# Mutating a minibinder against a STAS domain protein

An arginine projected from one of the target's helices, within reach of both the first and second helices of an 80-residue minibinder. The target was a STAS domain-containing protein from the Patescibacteria group, and the sequence used may be just one domain of it.

Target sequence: MKIYKDQDSTIINAAELLATIISSRDVADVLETEIKKADSKSVVLDFDNVKFISRSAAHALLLLKDKLKNKFWHKTDMSFINANKDVLEMLRIVAANRAYPKNEKPDFNPEKIDINSLLEETPV

Starting binder: SELEEKFNALMEEFDDEIENGELDAVNFEIIWKRFLKIIKLFKKEKFKSLKEKKEMVRRLKKFHDKFFEQFDKYMAELNQ

The two are predicted to dock like this:
């Protein structure tokens, strides 16, 4: 069941409403439409069975969360549950990153991979 | 497959970030860490044929090279 509504709250299953792989910032528009229909004071976005979220989609969801909280009329509190480790980490990083300066020097040092060697490392 | 879905999503995200000028130190690290997870998925994937495996390797290499092209450009611009 992708949407379950109780009197003052609504639970939305993200995998069923959106996708198990959430990769487009447009998902926030789909979600906002359903939240408006529900007209609840509280919305819980349930990430059960969501395997992946892109940075842009996570950013769009956090922007939507802020928008709903700061509305002049019909304020809605949106919360997230059941996010796996990968999804939760992305949401936390994006939330924190909104405060960081853009032009910082990175402190990670990626190392090139011999991609062609992957043909030899795995069976067909 | 999970590999195909996640790799397509990663490629689209990186291309979008390039087009919109959104690349920064945090974004490069996120993209790289996710690419490493794609490599792990590749190692587990059961391909139907050598042809399909070779095509995925070609796509992985193309992404890898694009990543370093963008990262090296970013680092060069910071040092100006």
């Amino acid at each position: 069941m992708k949407i379950y509504k109780d009197q003052d709250s609504t639970i939305i299953n993200a995998a069923e409403l959106l996708a198990t792989i959430i990769s487009s910032r447009d998902v926030a528009d789909v979600l906002e439409t359903e939240i408006k229909k529900a007209d609840s004071k509280s919305v819980v976005l349930d990430f059960d069975n969501v395997k992946f979220i892109s940075r842009s989609a996570a950013h769009a969801l956090l922007l939507l969360k802020d928008k709903l909280k700061n509305k002049f009329w019909h304020k809605t509190d949106m919360s997230f549950i059941n996010a796996n480790k990968d999804v939760l980490e992305m949401l936390r990083i994006v939330a924190a990153n909104r405060a960081y300066p853009k032009n910082e020097k990175p402190d990670f040092n990626p190392e090139k991979i011999d991609i062609n060697s992957l043909l030899e490392e795995t069976p067909v | 497959s999970e590999l195909e879905e996640k790799f397509n999503a990663l490629m689209e995200e990186f291309d979008d970030e390039i087009e919109n000028g959104e690349l920064d130190a945090v974004n490069f690290e996120i993209i790289w860490k996710r690419f490493l997870k794609i490599i792990k998925l590749f190692k587990k994937e059961k391909f139907k044929s050598l042809k399909e495996k070779k095509e995925m390797v070609r796509r992985l290499k193309k992404f890898h090279d694009k990543f370093f092209e963008q990262f090296d450009k970013y680092m060069a611009e910071l040092n100006q």

That arginine was R55. The site ran from there across the target's M90 and I93 and along its C-terminal stretch, from K102 to V124. All structures and binding outcomes here were computer predictions, not measurements. Each round mutated the working design, meaning the best binder so far, and every mutation named belongs to the binder.

Round 1. L23Q changed a leucine in the loop after the binder's first helix, where it had no lasting contact with the target. Swapping in glutamine was predicted to leave an equally good binder. Q23 did not engage the target either, which probably explained the indifference, and the starting sequence remained the working design.

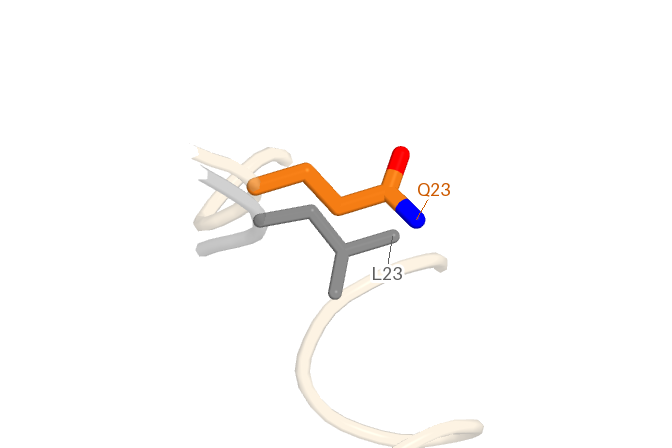
L23Q is shown with the old side chain in gray and the new in orange; target residues, blue in the close-ups, were too distant to be drawn here. Each close-up shows one of several predicted models, with close polar atoms joined by dashes; the text counts only contacts that most of the models share.

Round 2. R34Q and K43R in the second helix were combined with K61S in the third. R34 had rested on the target's F52 and M90 and hydrogen-bonded to its I53 backbone. K43 had paired with target E121 and touched T122, while K61 had lain against target I115. The variant was predicted to be a far stronger binder and became the working design. The new residues kept the same partners. Elsewhere, binder E17 settled against target R55, binder E29 no longer sat near the like-charged target D107, and contacts with target I21 and K102 were lost. Trimming long, charged side chains beside nonpolar surfaces may have helped, but no single mutation could be credited.

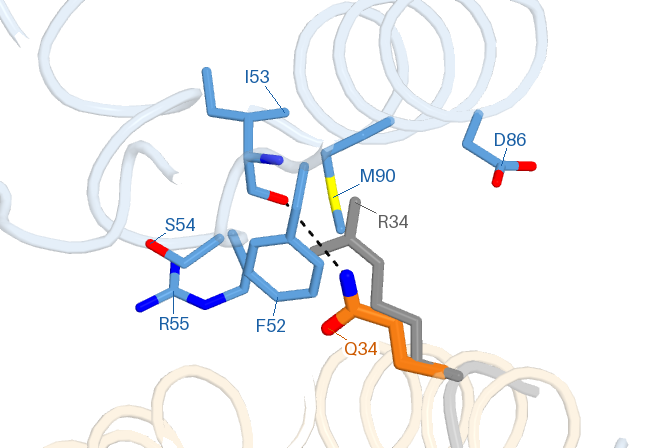
R34Q is shown with target residues F52, I53, S54, R55, D86 and M90.

Round 3. N27L, I39R and R43Y all fell in the second helix. N27 had touched the target's R55, I39 its L118, and R43 its E121 and T122. If made together, these mutations would probably compromise binding severely, and they were set aside. L27 still met target R55, R39 lay against target I113 and L118, and Y43 replaced the salt bridge to E121 with a hydrogen bond. Placing a charge among hydrophobic side chains was one plausible cost, though it could not be separated from the others.

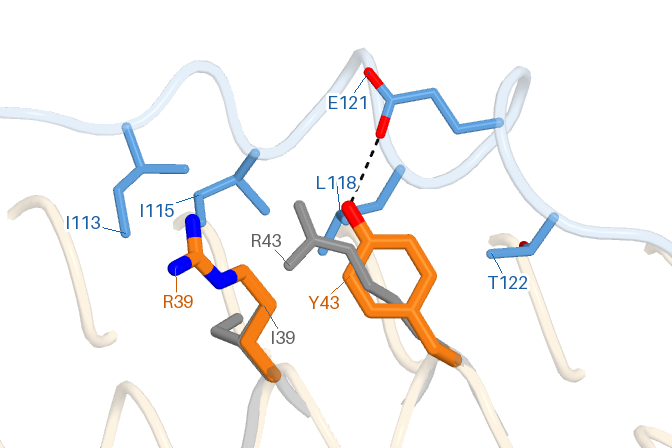
R43Y and I39R are shown with target residues I113, I115, L118, E121 and T122.

Round 4. I30V shortened a second-helix residue that had nestled among the target's R55, M90 and I93. The computed effect on binding was strongly unfavorable, so isoleucine stayed. V30 still reached M90 and I93 but no longer touched R55. Valine is only one carbon smaller, which suggested that this spot needed to be filled closely.

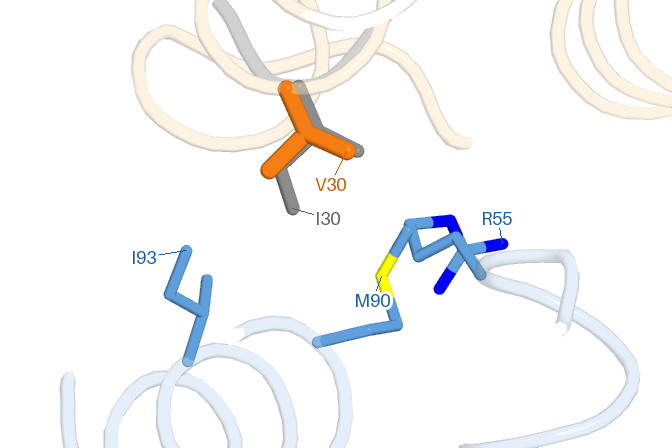
I30V is shown with target residues R55, M90 and I93.

Round 5. F67R replaced a third-helix phenylalanine that had leaned on the target's P110. Swapping in arginine left a much weaker predicted binder, and the mutation was dropped. R67 found no stable partner on the target, and farther away binder E17 lost its hold on target R55. Aromatic rings fit well against proline, and a flexible, charged chain was probably a poor substitute.

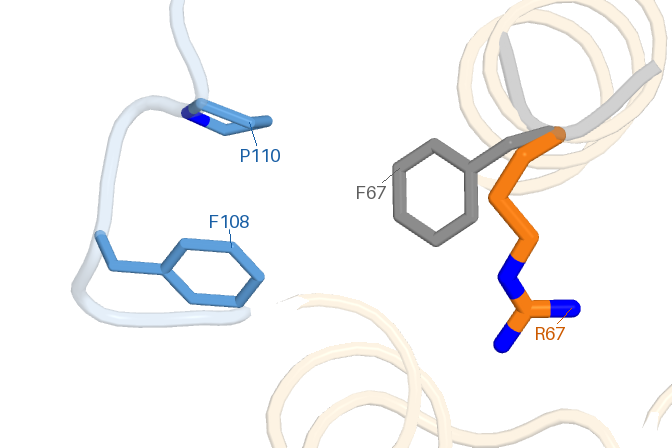
F67R is shown with target residues F108 and P110.

Round 6. N27D put a negative charge in the second helix, where asparagine had lain against the target's R55. The variant was modelled as a far weaker binder than the working design and was not kept. D27 did form a salt bridge with R55, but binder E22 lost its bridges to target R25 and R55, and binder E13 lost a hydrogen bond to target S56. The arginine already had acidic partners, so another may have disrupted the arrangement more than it added.

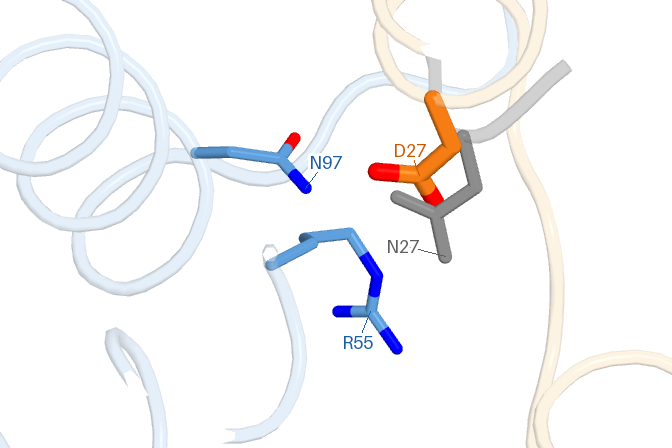
N27D is shown with target residues R55 and N97.

Round 7. E17L removed a first-helix glutamate that had both touched the target's R55 and formed a salt bridge with it. With this mutation, binding would probably be badly compromised, so E17 was retained. Leucine stayed in contact with R55 but could not pair with its charge. That loss seemed the likeliest cause, and a new bridge from binder K33 to target E89 apparently did not compensate.

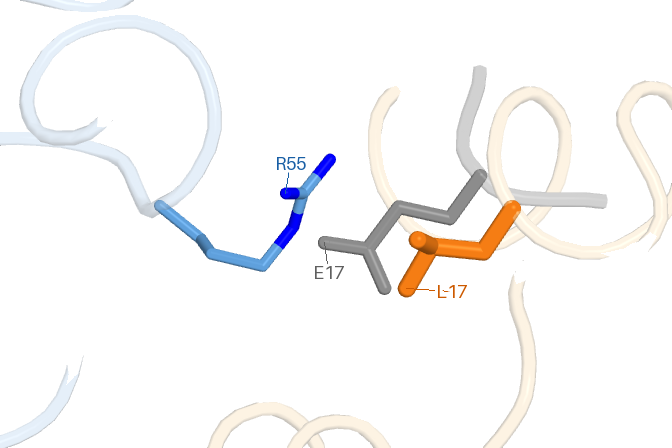
E17L is shown with target residue R55.

Round 8. Y74W enlarged a third-helix tyrosine that had hydrogen-bonded to the backbone of the target's E104. The predicted effect on binding was negligible, and the working design stood. W74 made no persistent target contact, suggesting that the tyrosine's hydrogen bond had contributed little in this design.

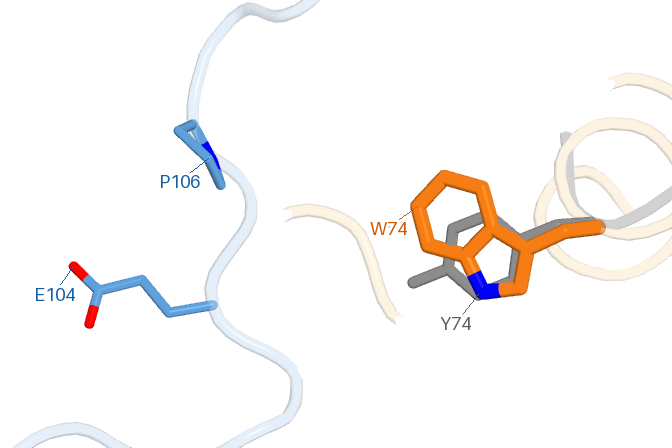
Y74W is shown with target residues E104 and P106.

Round 9. M75L altered the next residue along that helix, a methionine resting on the target's P106. Swapping in leucine left predicted binding about the same, and methionine was kept. L75 touched the same proline, so either nonpolar side chain appeared adequate.

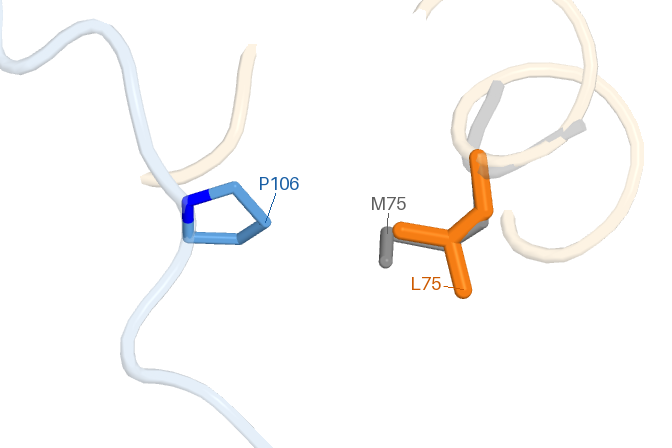
M75L is shown with target residue P106.

Round 10. K37E reversed the charge of a second-helix lysine that had formed salt bridges with the target's D86 and E89. This variant was predicted to be a weaker binder and was discarded. E37 held no contact with the target, as would be expected if the acidic patch repelled it.

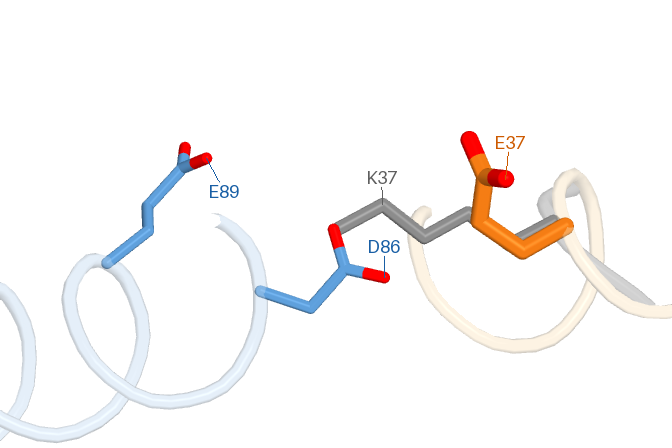
K37E is shown with target residues D86 and E89.

Round 11. R43I in the second helix, S49L in the following loop and F67V in the third helix came together. R43 had paired with the target's E121 and touched T122, S49 had only grazed its V124, and F67 had covered its P110. If the set were adopted, binding would probably suffer greatly, so the working design was unchanged. I43 lay against target L118 and T122 without a salt bridge, L49 remained marginal, and V67 fell short of P110. Losing the proline contact echoed round 5, but the missing charge pair could also have mattered.

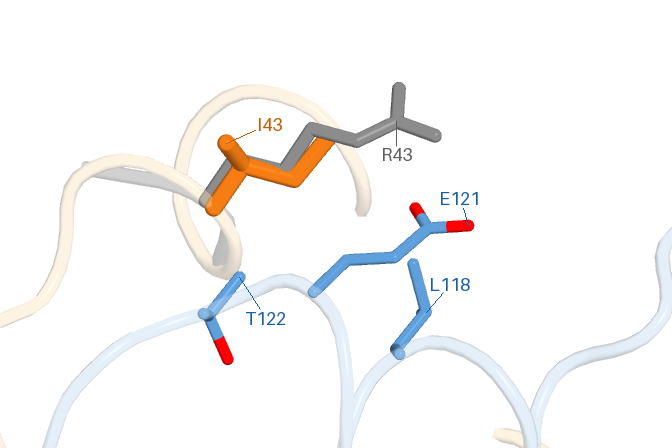
R43I is shown with target residues L118, E121 and T122.

Round 12. V26F placed an aromatic ring near the start of the second helix, where valine had touched only the target's N97. The computed effect on binding was favorable, and F26 joined the working design. The ring kept N97 and also reached target R55, I93, V94 and K102. Binder N27 gained a hydrogen bond to R55, while binder E5 and E29 formed salt bridges with target K51 and K102, respectively. The larger side chain probably filled space that valine had left open.

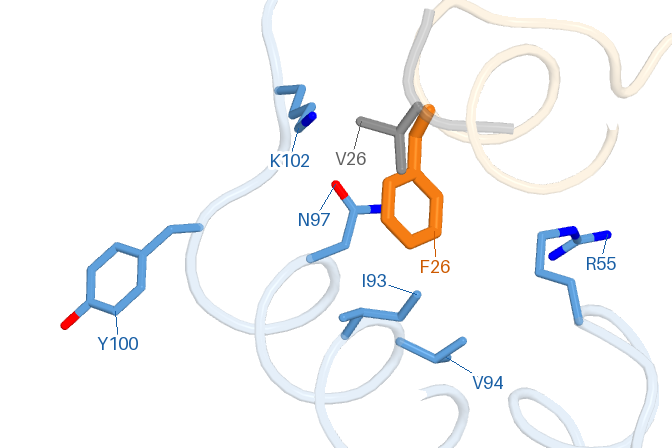
V26F is shown with target residues R55, I93, V94, N97, Y100 and K102.

Round 13. E17D, N27V and Y74F changed a residue in each helix. E17 had formed a salt bridge and N27 a hydrogen bond with the target's R55, while Y74 had engaged its E104 backbone and P106. Swapping these in left a far weaker predicted binder, and none was carried forward. D17 kept its bridge, whereas V27 and F74 still touched the target but lost their hydrogen bonds. Every replacement of N27 so far had accompanied a large drop, making it a suspect, though this round did not isolate it.

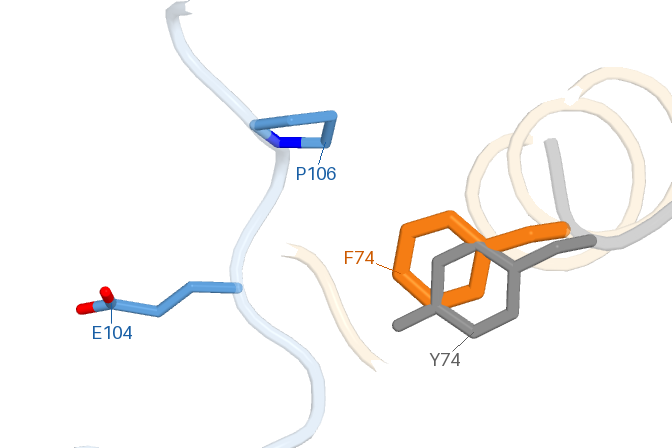
Y74F is shown with target residues E104 and P106.

Round 14. I38F in the second helix was combined with K62E and Y74F in the third. Of the old residues, only Y74 had consistently met the target, at E104 and P106. The variant was computed to bind far more weakly than the working design and was set aside. F38 and E62 stayed out of the interface, F74 kept P106 but lost the hydrogen bond, and binder F26 slipped off target R55. The contacts did not clearly explain so large a drop, since that hydrogen bond had seemed dispensable in round 8. Disturbed packing within the binder was one possibility.

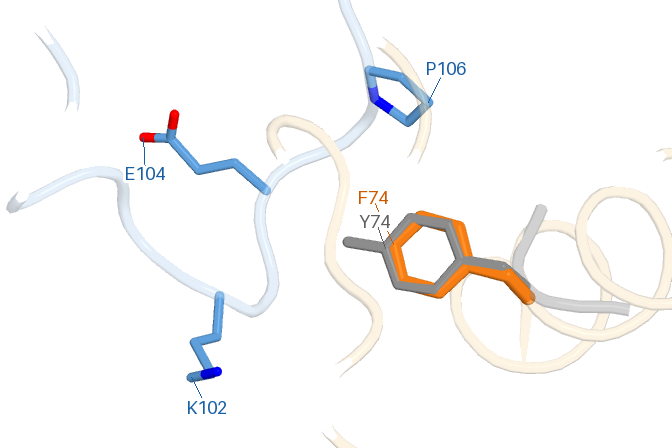
Y74F is shown with target residues K102, E104 and P106.

Round 15. E17D and N20K in the first helix accompanied K53M in the third. E17 had paired with the target's R55, N20 had brushed its R25, and K53 had hydrogen-bonded to its L119 backbone and to T122. If these were made, binding would probably be compromised, so they were not retained. D17 bridged to both target arginines, but K20 brought a positive charge near R25, and M53 touched L119 and T122 without hydrogen bonding. Either the repulsion or the lost bonds could have contributed.

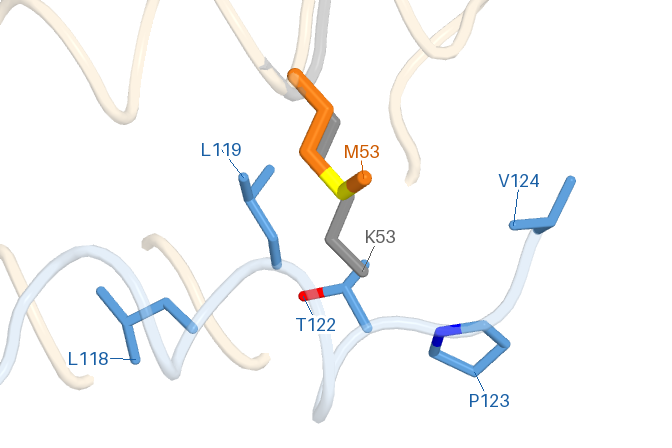
K53M is shown with target residues L118, L119, T122, P123 and V124.

Round 16. A25F, K37R and F42W each enlarged a second-helix residue. A25 had touched the target's P106, K37 its D86 and E89, and F42 its L118. The predicted effect on binding was unfavorable, and the working design stood. F25 additionally reached target K105, R37 kept the salt bridges but not the close fit against D86, and W42 stayed on L118. Binder E5 lost its bridge to target K51, and binder F26 lost touch with target K102. Added bulk may have shifted the fit, although no one mutation could be blamed.

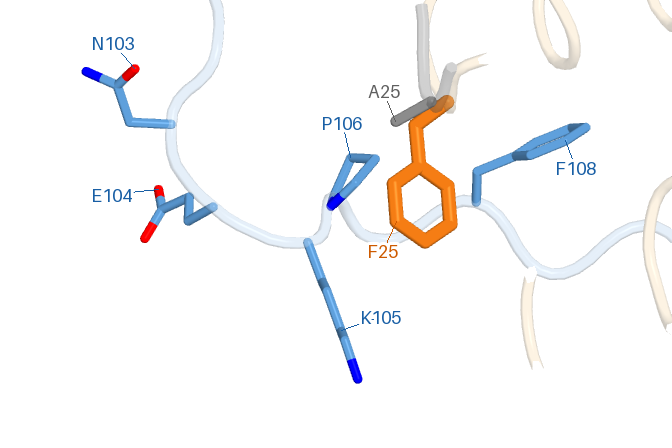
A25F is shown with target residues N103, E104, K105, P106 and F108.

The best design overall emerged from round 12 and carried V26F, R34Q, K43R and K61S. It was predicted to bind far better than the starting binder, and its interface was modelled with confidence.

Final binder: SELEEKFNALMEEFDDEIENGELDAFNFEIIWKQFLKIIKLFRKEKFKSLKEKKEMVRRLSKFHDKFFEQFDKYMAELNQ

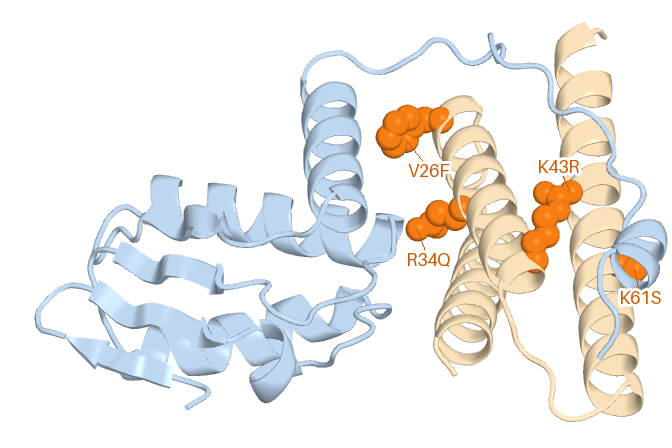
The final complex is shown with the target in pale blue, the binder in pale orange, and the side chains from V26F, R34Q, K43R and K61S as orange spheres.

Taken together, the predictions favored a binder that surrounded the target's R55 with both charge and close packing. On the binder, that meant glutamate at 17 alongside E13 and E22, a neutral asparagine at 27, isoleucine at 30, and phenylalanine at 26 reaching toward target I93 and V94. They also favored a positive side chain at 37, facing target D86 and E89.

Along the target's C-terminal stretch, the predictions favored an aromatic ring at binder position 67 against P110. Evidence from combined mutations, and thus less certain, supported a hydrophobic residue at 39, a positive one at 43 and a hydrogen-bonding lysine at 53, as well as Q34 and S61. Positions 23, 74 and 75 each tolerated the single mutation tried. The predictions argued against acids at 27 or 37, against shortening I30, and against giving up the charge of E17 or the ring of F67.